Side-chain swaps in a minibinder against a LytR/AlgR family response regulator

A phenylalanine on one of the target's helices was the landmark of this site, its ring surrounded by side chains from both helices of an 84-residue minibinder. The target was a LytR/AlgR family response regulator transcription factor from Lysinibacillus, possibly just one domain of it. All structures and binding effects described here came from computer models, and none was measured in an experiment.

Target sequence: MNIMIVDDEKLAIDVLTIMVKQLAQFQINIKGTFTNSTEALQFLEKEIIDVVFLDIEMIDTHGMQLAKLLLHKQPSLQIIFVTAHTQFAVEAFEVEATDYLLKPVHEKRLIIALTKAQKNGRYGGAEG

Starting binder sequence: SYEDKIQWLKNLIQSLKDFRPAAKVLIVIYKLLIAANKASANPSAEKLATYKRDLKITKQSLIDSKEFIKLAKAKLKKVKKAAQ

Computed backbone of the complex, before any changes:
Amino acid sequence: MNIMIVDDEKLAIDVLTIMVKQLAQFQINIKGTFTNSTEALQFLEKEIIDVVFLDIEMIDTHGMQLAKLLLHKQPSLQIIFVTAHTQFAVEAFEVEATDYLLKPVHEKRLIIALTKAQKNGRYGGAEG
Amino acid sequence: SYEDKIQWLKNLIQSLKDFRPAAKVLIVIYKLLIAANKASANPSAEKLATYKRDLKITKQSLIDSKEFIKLAKAKLKKVKKAAQ
């Protein structure tokens, strides 16, 4: 499972990196970590990614807009939001994000989200 | 599928409910970290700004979480009705 992490806080990236690496059952390969939307979008020009972990509130853009741009580039991409904000949760449901994780991230919730992403990715990320 | 949407919303509602007590603990922790930084022999302006920002976000998310639990429950009810 090839993942990338997008969050404008380096510590948040590091915490999530440690957590996902402990989950051997998913065979995680972290292809890239980015603190800005431009680098994340450019990376998808060159790489196929299965899952993106995406913070919603970033200095340079809103993660909802970034999620839509990433999906335009790779429609099969699984979007998992990871955020301290609660107010975007219903919007994340409406754009059919794979999951919405509240910081601090709990391991059991992360496993549920990655299980959904793995299931969806095996069939090319088809709807429903 | 409607079943997947129902489970998505159930998981969200539970995460919002679990967030509330965790957020209350974090607010106390951030207030303590701010006080400790101000009392330190070597205060850090960068750490202080980070703690104050995270405290503000956590407080607002705690307030918003009650509203978003209600909204998520209402959405779940609509999705369940549509699935019949």

That phenylalanine, target F93, lay against binder K5, W8, L9 and K75. The binder's first helix continued past target A89 toward L102, while its second ran along the target loop from A84 to Q87 and approached the acidic E9. Each new design was made from the best one so far, called the working design, and compared with it. All swaps were in the binder.

The first design combined S1→D with F19→I. S1, at the tip of the chain, had no lasting contact with the target, whereas F19 rested in the first helix against target T86 and L102. Predicted affinity was far lower, and the swaps were dropped. The model could not place the binder with confidence, leaving no new contacts to read. A smaller, branched isoleucine may have covered less of the surface than the ring, though the two swaps were not separated.

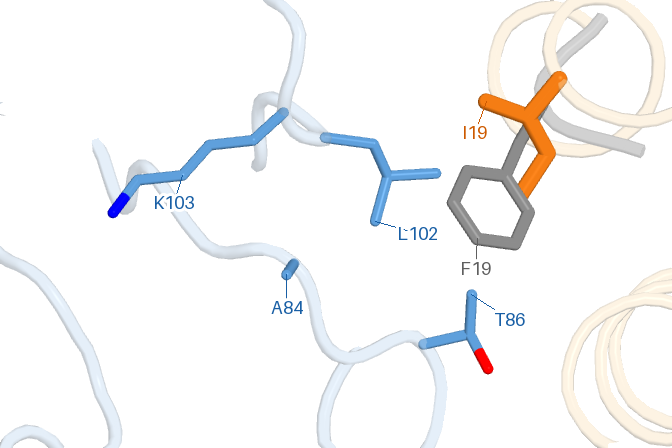
F19→I beside target A84, T86, L102 and K103, with the old side chain in gray, the new one in orange and target residues in blue. Only one of the repeated predictions is pictured each time, with dashes for its possible hydrogen bonds; the text follows the consensus of the predictions, so the two can differ.

Next came D54→H, in the second helix, where the aspartate had sat close to target E9. Predicted affinity increased, and this became the working design. H54 formed a hydrogen bond with E9. The likely benefit was twofold, since the swap removed a repulsion between negative charges and supplied a partner for the target's carboxylate.

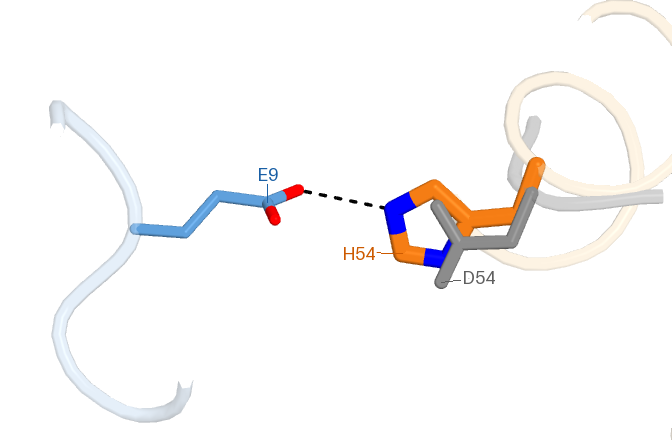
D54→H with target E9.

I57→S and F68→Y were then tried together in the second helix. I57 had leaned on target A84 and H85, and F68 on Q87 and V90. Predicted binding was sharply reduced, so neither was kept. Y68 lay against T86 and Q87 and hydrogen-bonded to the Q87 backbone, but S57 made no persistent contact, and binder R53 lost its salt bridge to target E9. Removing the isoleucine's nonpolar bulk plausibly loosened this stretch, although the tyrosine may have contributed.

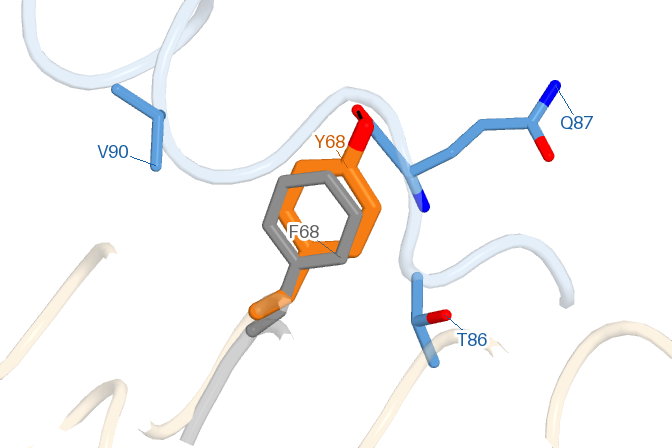
F68→Y with target T86, Q87 and V90.

The swap L16→K changed a first-helix leucine that nestled against target T86 and L102. The result was a large decrease in predicted affinity, and the leucine stayed. No reliable bound arrangement emerged. Lysine probably suited this spot poorly because its charge would have to shed water beside a largely nonpolar surface.

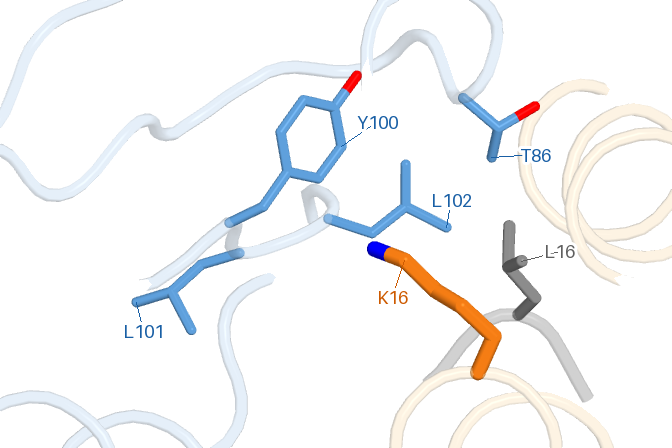
L16→K with target T86, Y100, L101 and L102.

Another design paired L9→S with K75→M. Both original residues touched target F93, L9 from the first helix and K75 from the second, and K75 also formed a salt bridge with target E94. Predicted affinity fell steeply, and the pair was discarded. The binder's position on the target was uncertain. Serine offers little surface to an aromatic ring and methionine cannot form a salt bridge, so either swap could have been responsible.

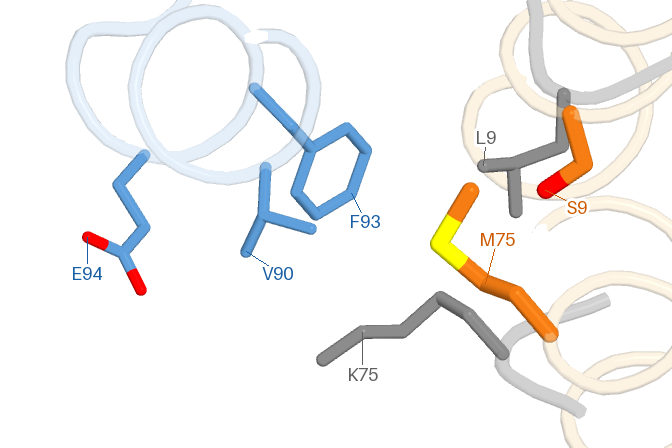
K75→M and L9→S with target V90, F93 and E94.

N11→D and D64→N followed. N11, in the first helix, only grazed target R109, I112 and K116, and D64, in the second, made similarly faint contact with T86 and Q87. Predicted binding was improved, and both swaps entered the working design. D11 formed a salt bridge with K116, N64 remained at the fringe, and binder V79 came to rest on target F93. An acidic residue facing a basic patch was the clearest explanation, though D11 was never tested alone.

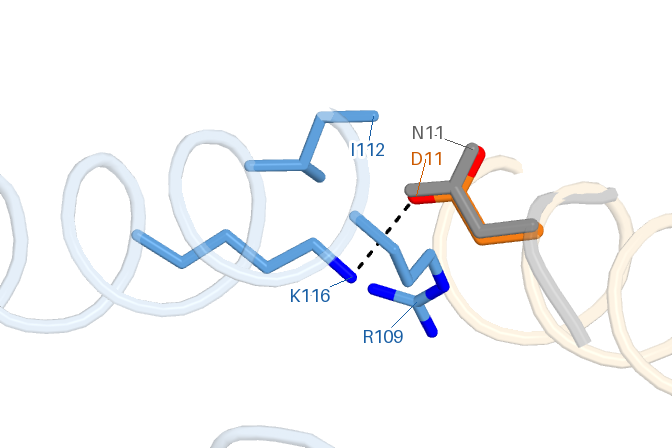
N11→D with target R109, I112 and K116.

The next design introduced isoleucine twice, as L26→I and S65→I. L26, in the first helix, contacted target P104, and S65, in the second, just brushed T86. Predicted affinity was much lower, and the working design stood. I26 still reached P104 and I65 pressed against T86, but binder R53 and H54 both lost their bonds to target E9, and the backbone of binder S61 lost its hydrogen bond to T86. The added bulk at position 65 may have displaced the second helix, although a role for I26 could not be excluded.

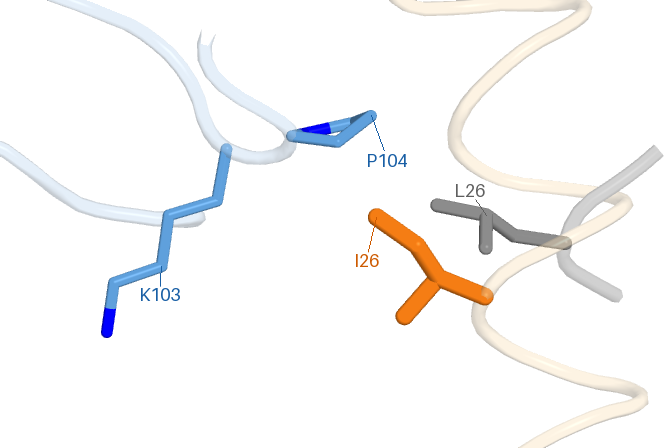
L26→I with target K103 and P104.

K5→I altered a lysine near the start of the first helix that lay against target F93. Predicted binding was greatly reduced, and K5 was retained. The model gave no trustworthy placement, so contacts could not explain the loss. One possibility is that lysine's long, flexible chain could lie across the ring with its charge in water, while the shorter, branched isoleucine could not fit the same way.

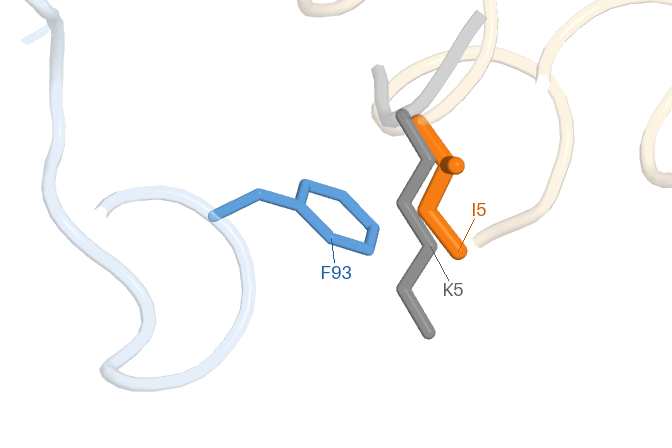
K5→I with target F93.

K77→A shortened a second-helix residue that had no regular contact with the target. Predicted binding was essentially unchanged, and the swap was not adopted. A77 also stayed clear of the target, as expected for a position outside the interface.

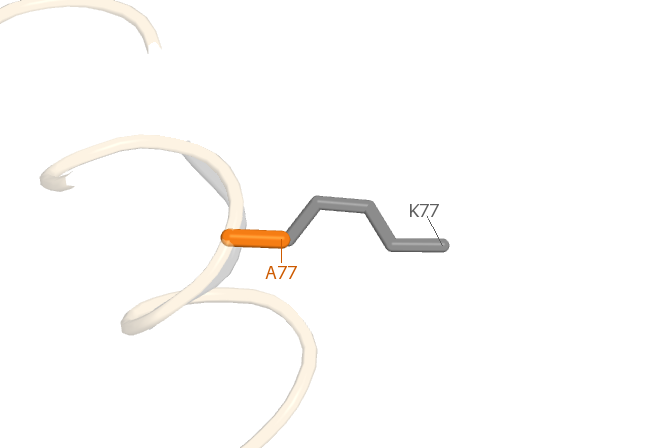
K77→A, with no target residue near enough to be drawn.

E3→A was then combined with F68→Q. E3, early in the first helix, did not engage the target, while F68 at this stage rested on target Q87. Predicted affinity was higher, and both swaps were carried forward. A3 remained out of contact, but Q68 hydrogen-bonded to the backbone of Q87 and V90 while still lying against Q87. Nearby, binder N64 gained a hydrogen bond and packing with Q87, and the backbone of binder S65 bonded to T86, although binder L26 left target P104. A flexible amide probably matched this exposed backbone better than a ring did, but the share due to A3 was not isolated.

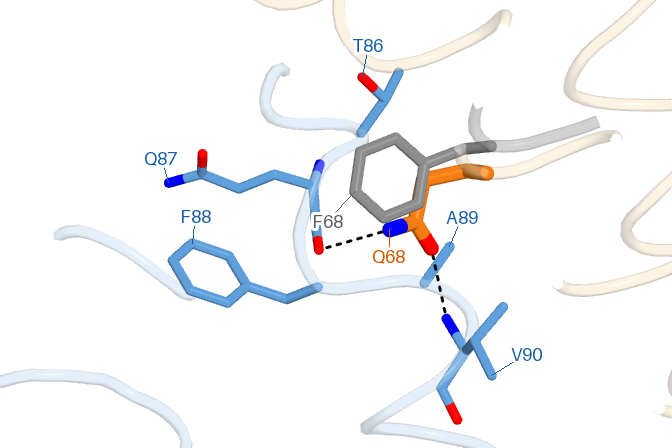
F68→Q with target T86, Q87, F88, A89 and V90.

Position 54 was revisited with H54→K, replacing the histidine that hydrogen-bonded to target E9. Predicted affinity stayed about level, so H54 remained. K54 formed a salt bridge with E9, and binder L71 picked up contact with target V90. Together with the aspartate result, this suggested that removing the repulsion and offering a donor mattered more than supplying a full positive charge.

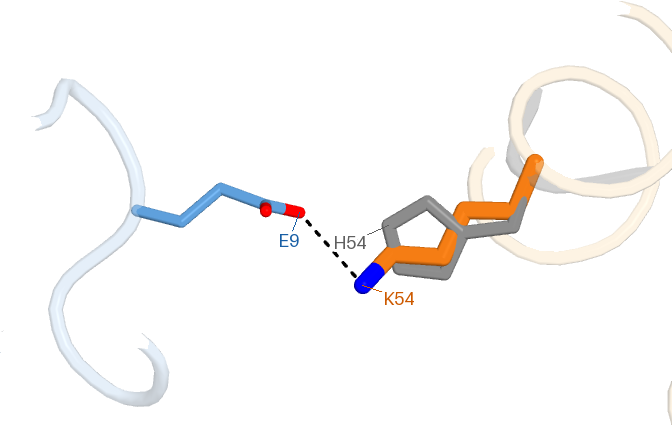
H54→K with target E9.

A36→S was tried alongside N64→D, which restored the starting aspartate. A36, in the first helix, had no settled contact, while N64 lay against target Q87 and hydrogen-bonded to it. There was no appreciable change in predicted binding, and neither swap was taken up. S36 stayed off the target, and D64 kept the packing but lost the hydrogen bond. That bond was apparently worth little, which also hinted that D11 had mattered more than N64 in their shared gain.

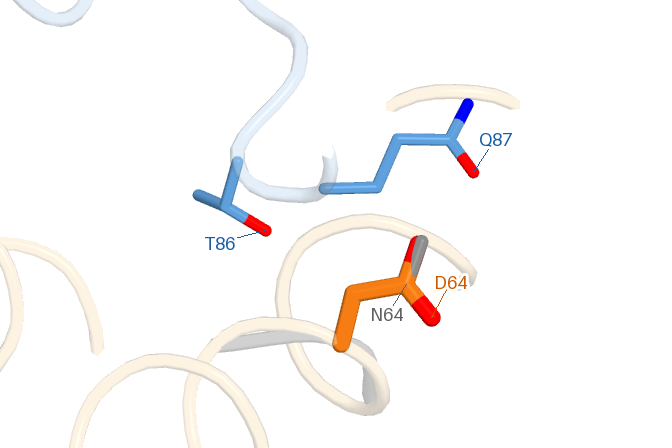
N64→D with target T86 and Q87.

S61→H enlarged a second-helix serine tucked against target T86. S61 had hydrogen-bonded to the backbone of A84 and T86, and its own backbone also bonded to T86. Predicted affinity decreased greatly, and the serine was kept. H61 held on to the bond from its own backbone and lay against H85, but lost the others. Although binder L71 reached target V90, L16 came away from target L102, I57 from A84 and R53 from E9. The ring was probably too large for this close approach and pushed the binder out of position.

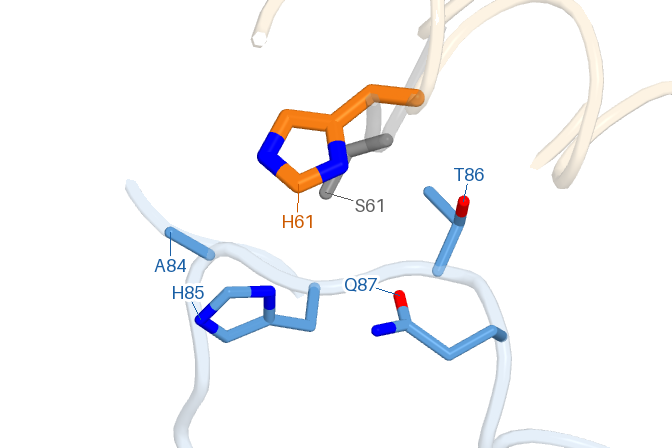
S61→H with target A84, H85, T86 and Q87.

A further design joined L16→N with R53→Y. L16 sat on target T86 and L102, and R53, in the second helix, formed a salt bridge with E9. Predicted affinity was far below that of the working design, which was left as it was. N16 hardly reached its former partners, and Y53 merely skimmed target E57 and H85. Binder L26 regained target P104, but S65 lost its hold on T86 and Q68 its bond to the V90 backbone. Either swap could have hurt, though both asparagine and lysine at position 16 fitted a need for nonpolar packing there.

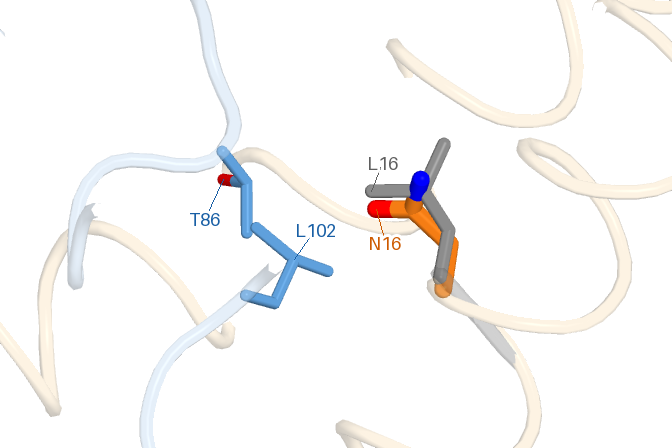
L16→N with target T86 and L102.

S15→E and S61→Q were applied together. S15, in the first helix, hydrogen-bonded to target R109, and S61 bonded to the backbone of A84 and T86. Predicted binding was reduced by a wide margin, and both serines stayed. E15 made a salt bridge with R109, bonded to the L102 backbone and lay against L101 and L102, but Q61 kept only the bond from its own backbone to T86. As with histidine at position 61, binder L16, R53 and I57 lost their contacts with target L102, E9 and A84, respectively. The repeated pattern pointed to crowding at position 61, leaving the value of E15 unknown.

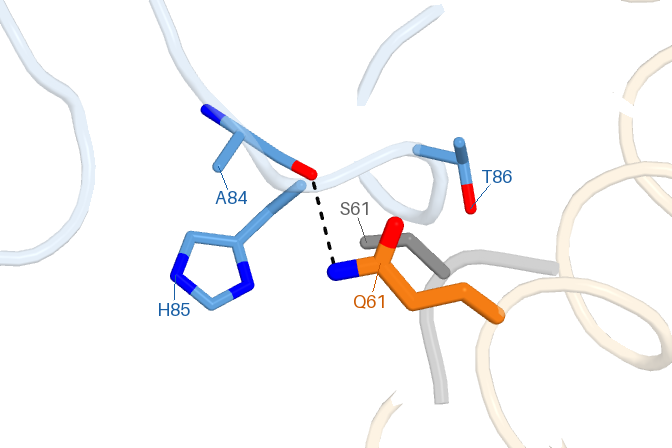
S61→Q with target A84, H85 and T86.

N64→S shortened the asparagine that touched and hydrogen-bonded to target Q87. Predicted affinity was about the same, and N64 was retained. S64 bonded to T86 and the Q87 backbone while staying against Q87. This position seemed to accept several small polar side chains, whatever their exact hydrogen bonds.

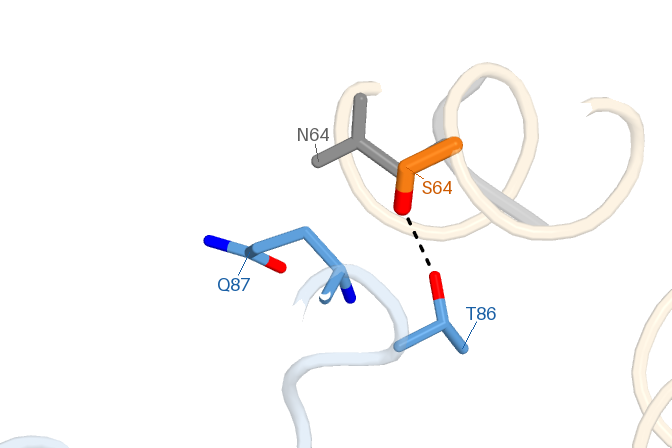
N64→S with target T86 and Q87.

The best design overall carried E3→A, N11→D, D54→H, D64→N and F68→Q. Its predicted affinity was far higher than that of the starting binder, and its interface was modelled with confidence. That model showed a salt bridge from binder D4 to target K119, but the earlier D11 bridge to K116 and the V79 contact with F93 were no longer among its steady contacts, so their role remained uncertain.

Best binder sequence: SYADKIQWLKDLIQSLKDFRPAAKVLIVIYKLLIAANKASANPSAEKLATYKRHLKITKQSLINSKEQIKLAKAKLKKVKKAAQ

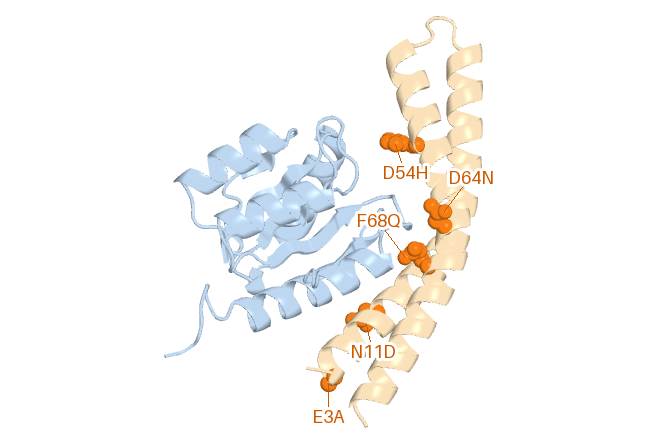
The whole final complex, with the target in pale blue, the binder in pale orange and the side chains that differ from the start as orange spheres.

Against this target, the predictions favored keeping F93 enclosed by binder K5, L9, K75 and W8, with K75 also paired to target E94. W8 additionally lay along target A92 and T98 to Y100 and bonded to the backbone there, though it was never swapped. They favored substantial nonpolar side chains at binder positions 16 and 19 against target T86 and L102, and at 57 against A84 and H85, with the evidence for 19 and 57 coming only from paired swaps. Along the target loop, they favored a small serine at 61, probably a small residue at 65, and glutamine at 68 to meet the backbone, while 64 tolerated asparagine, aspartate or serine. Target E9 was best met by R53 with histidine or lysine at 54, and aspartate at 11 may have suited the basic patch around K116. The changes to avoid, by these predictions, were a negative charge facing E9, a charged or polar residue at 16, isoleucine at 5 and extra bulk at 61, where the binder fitted closely against the loop.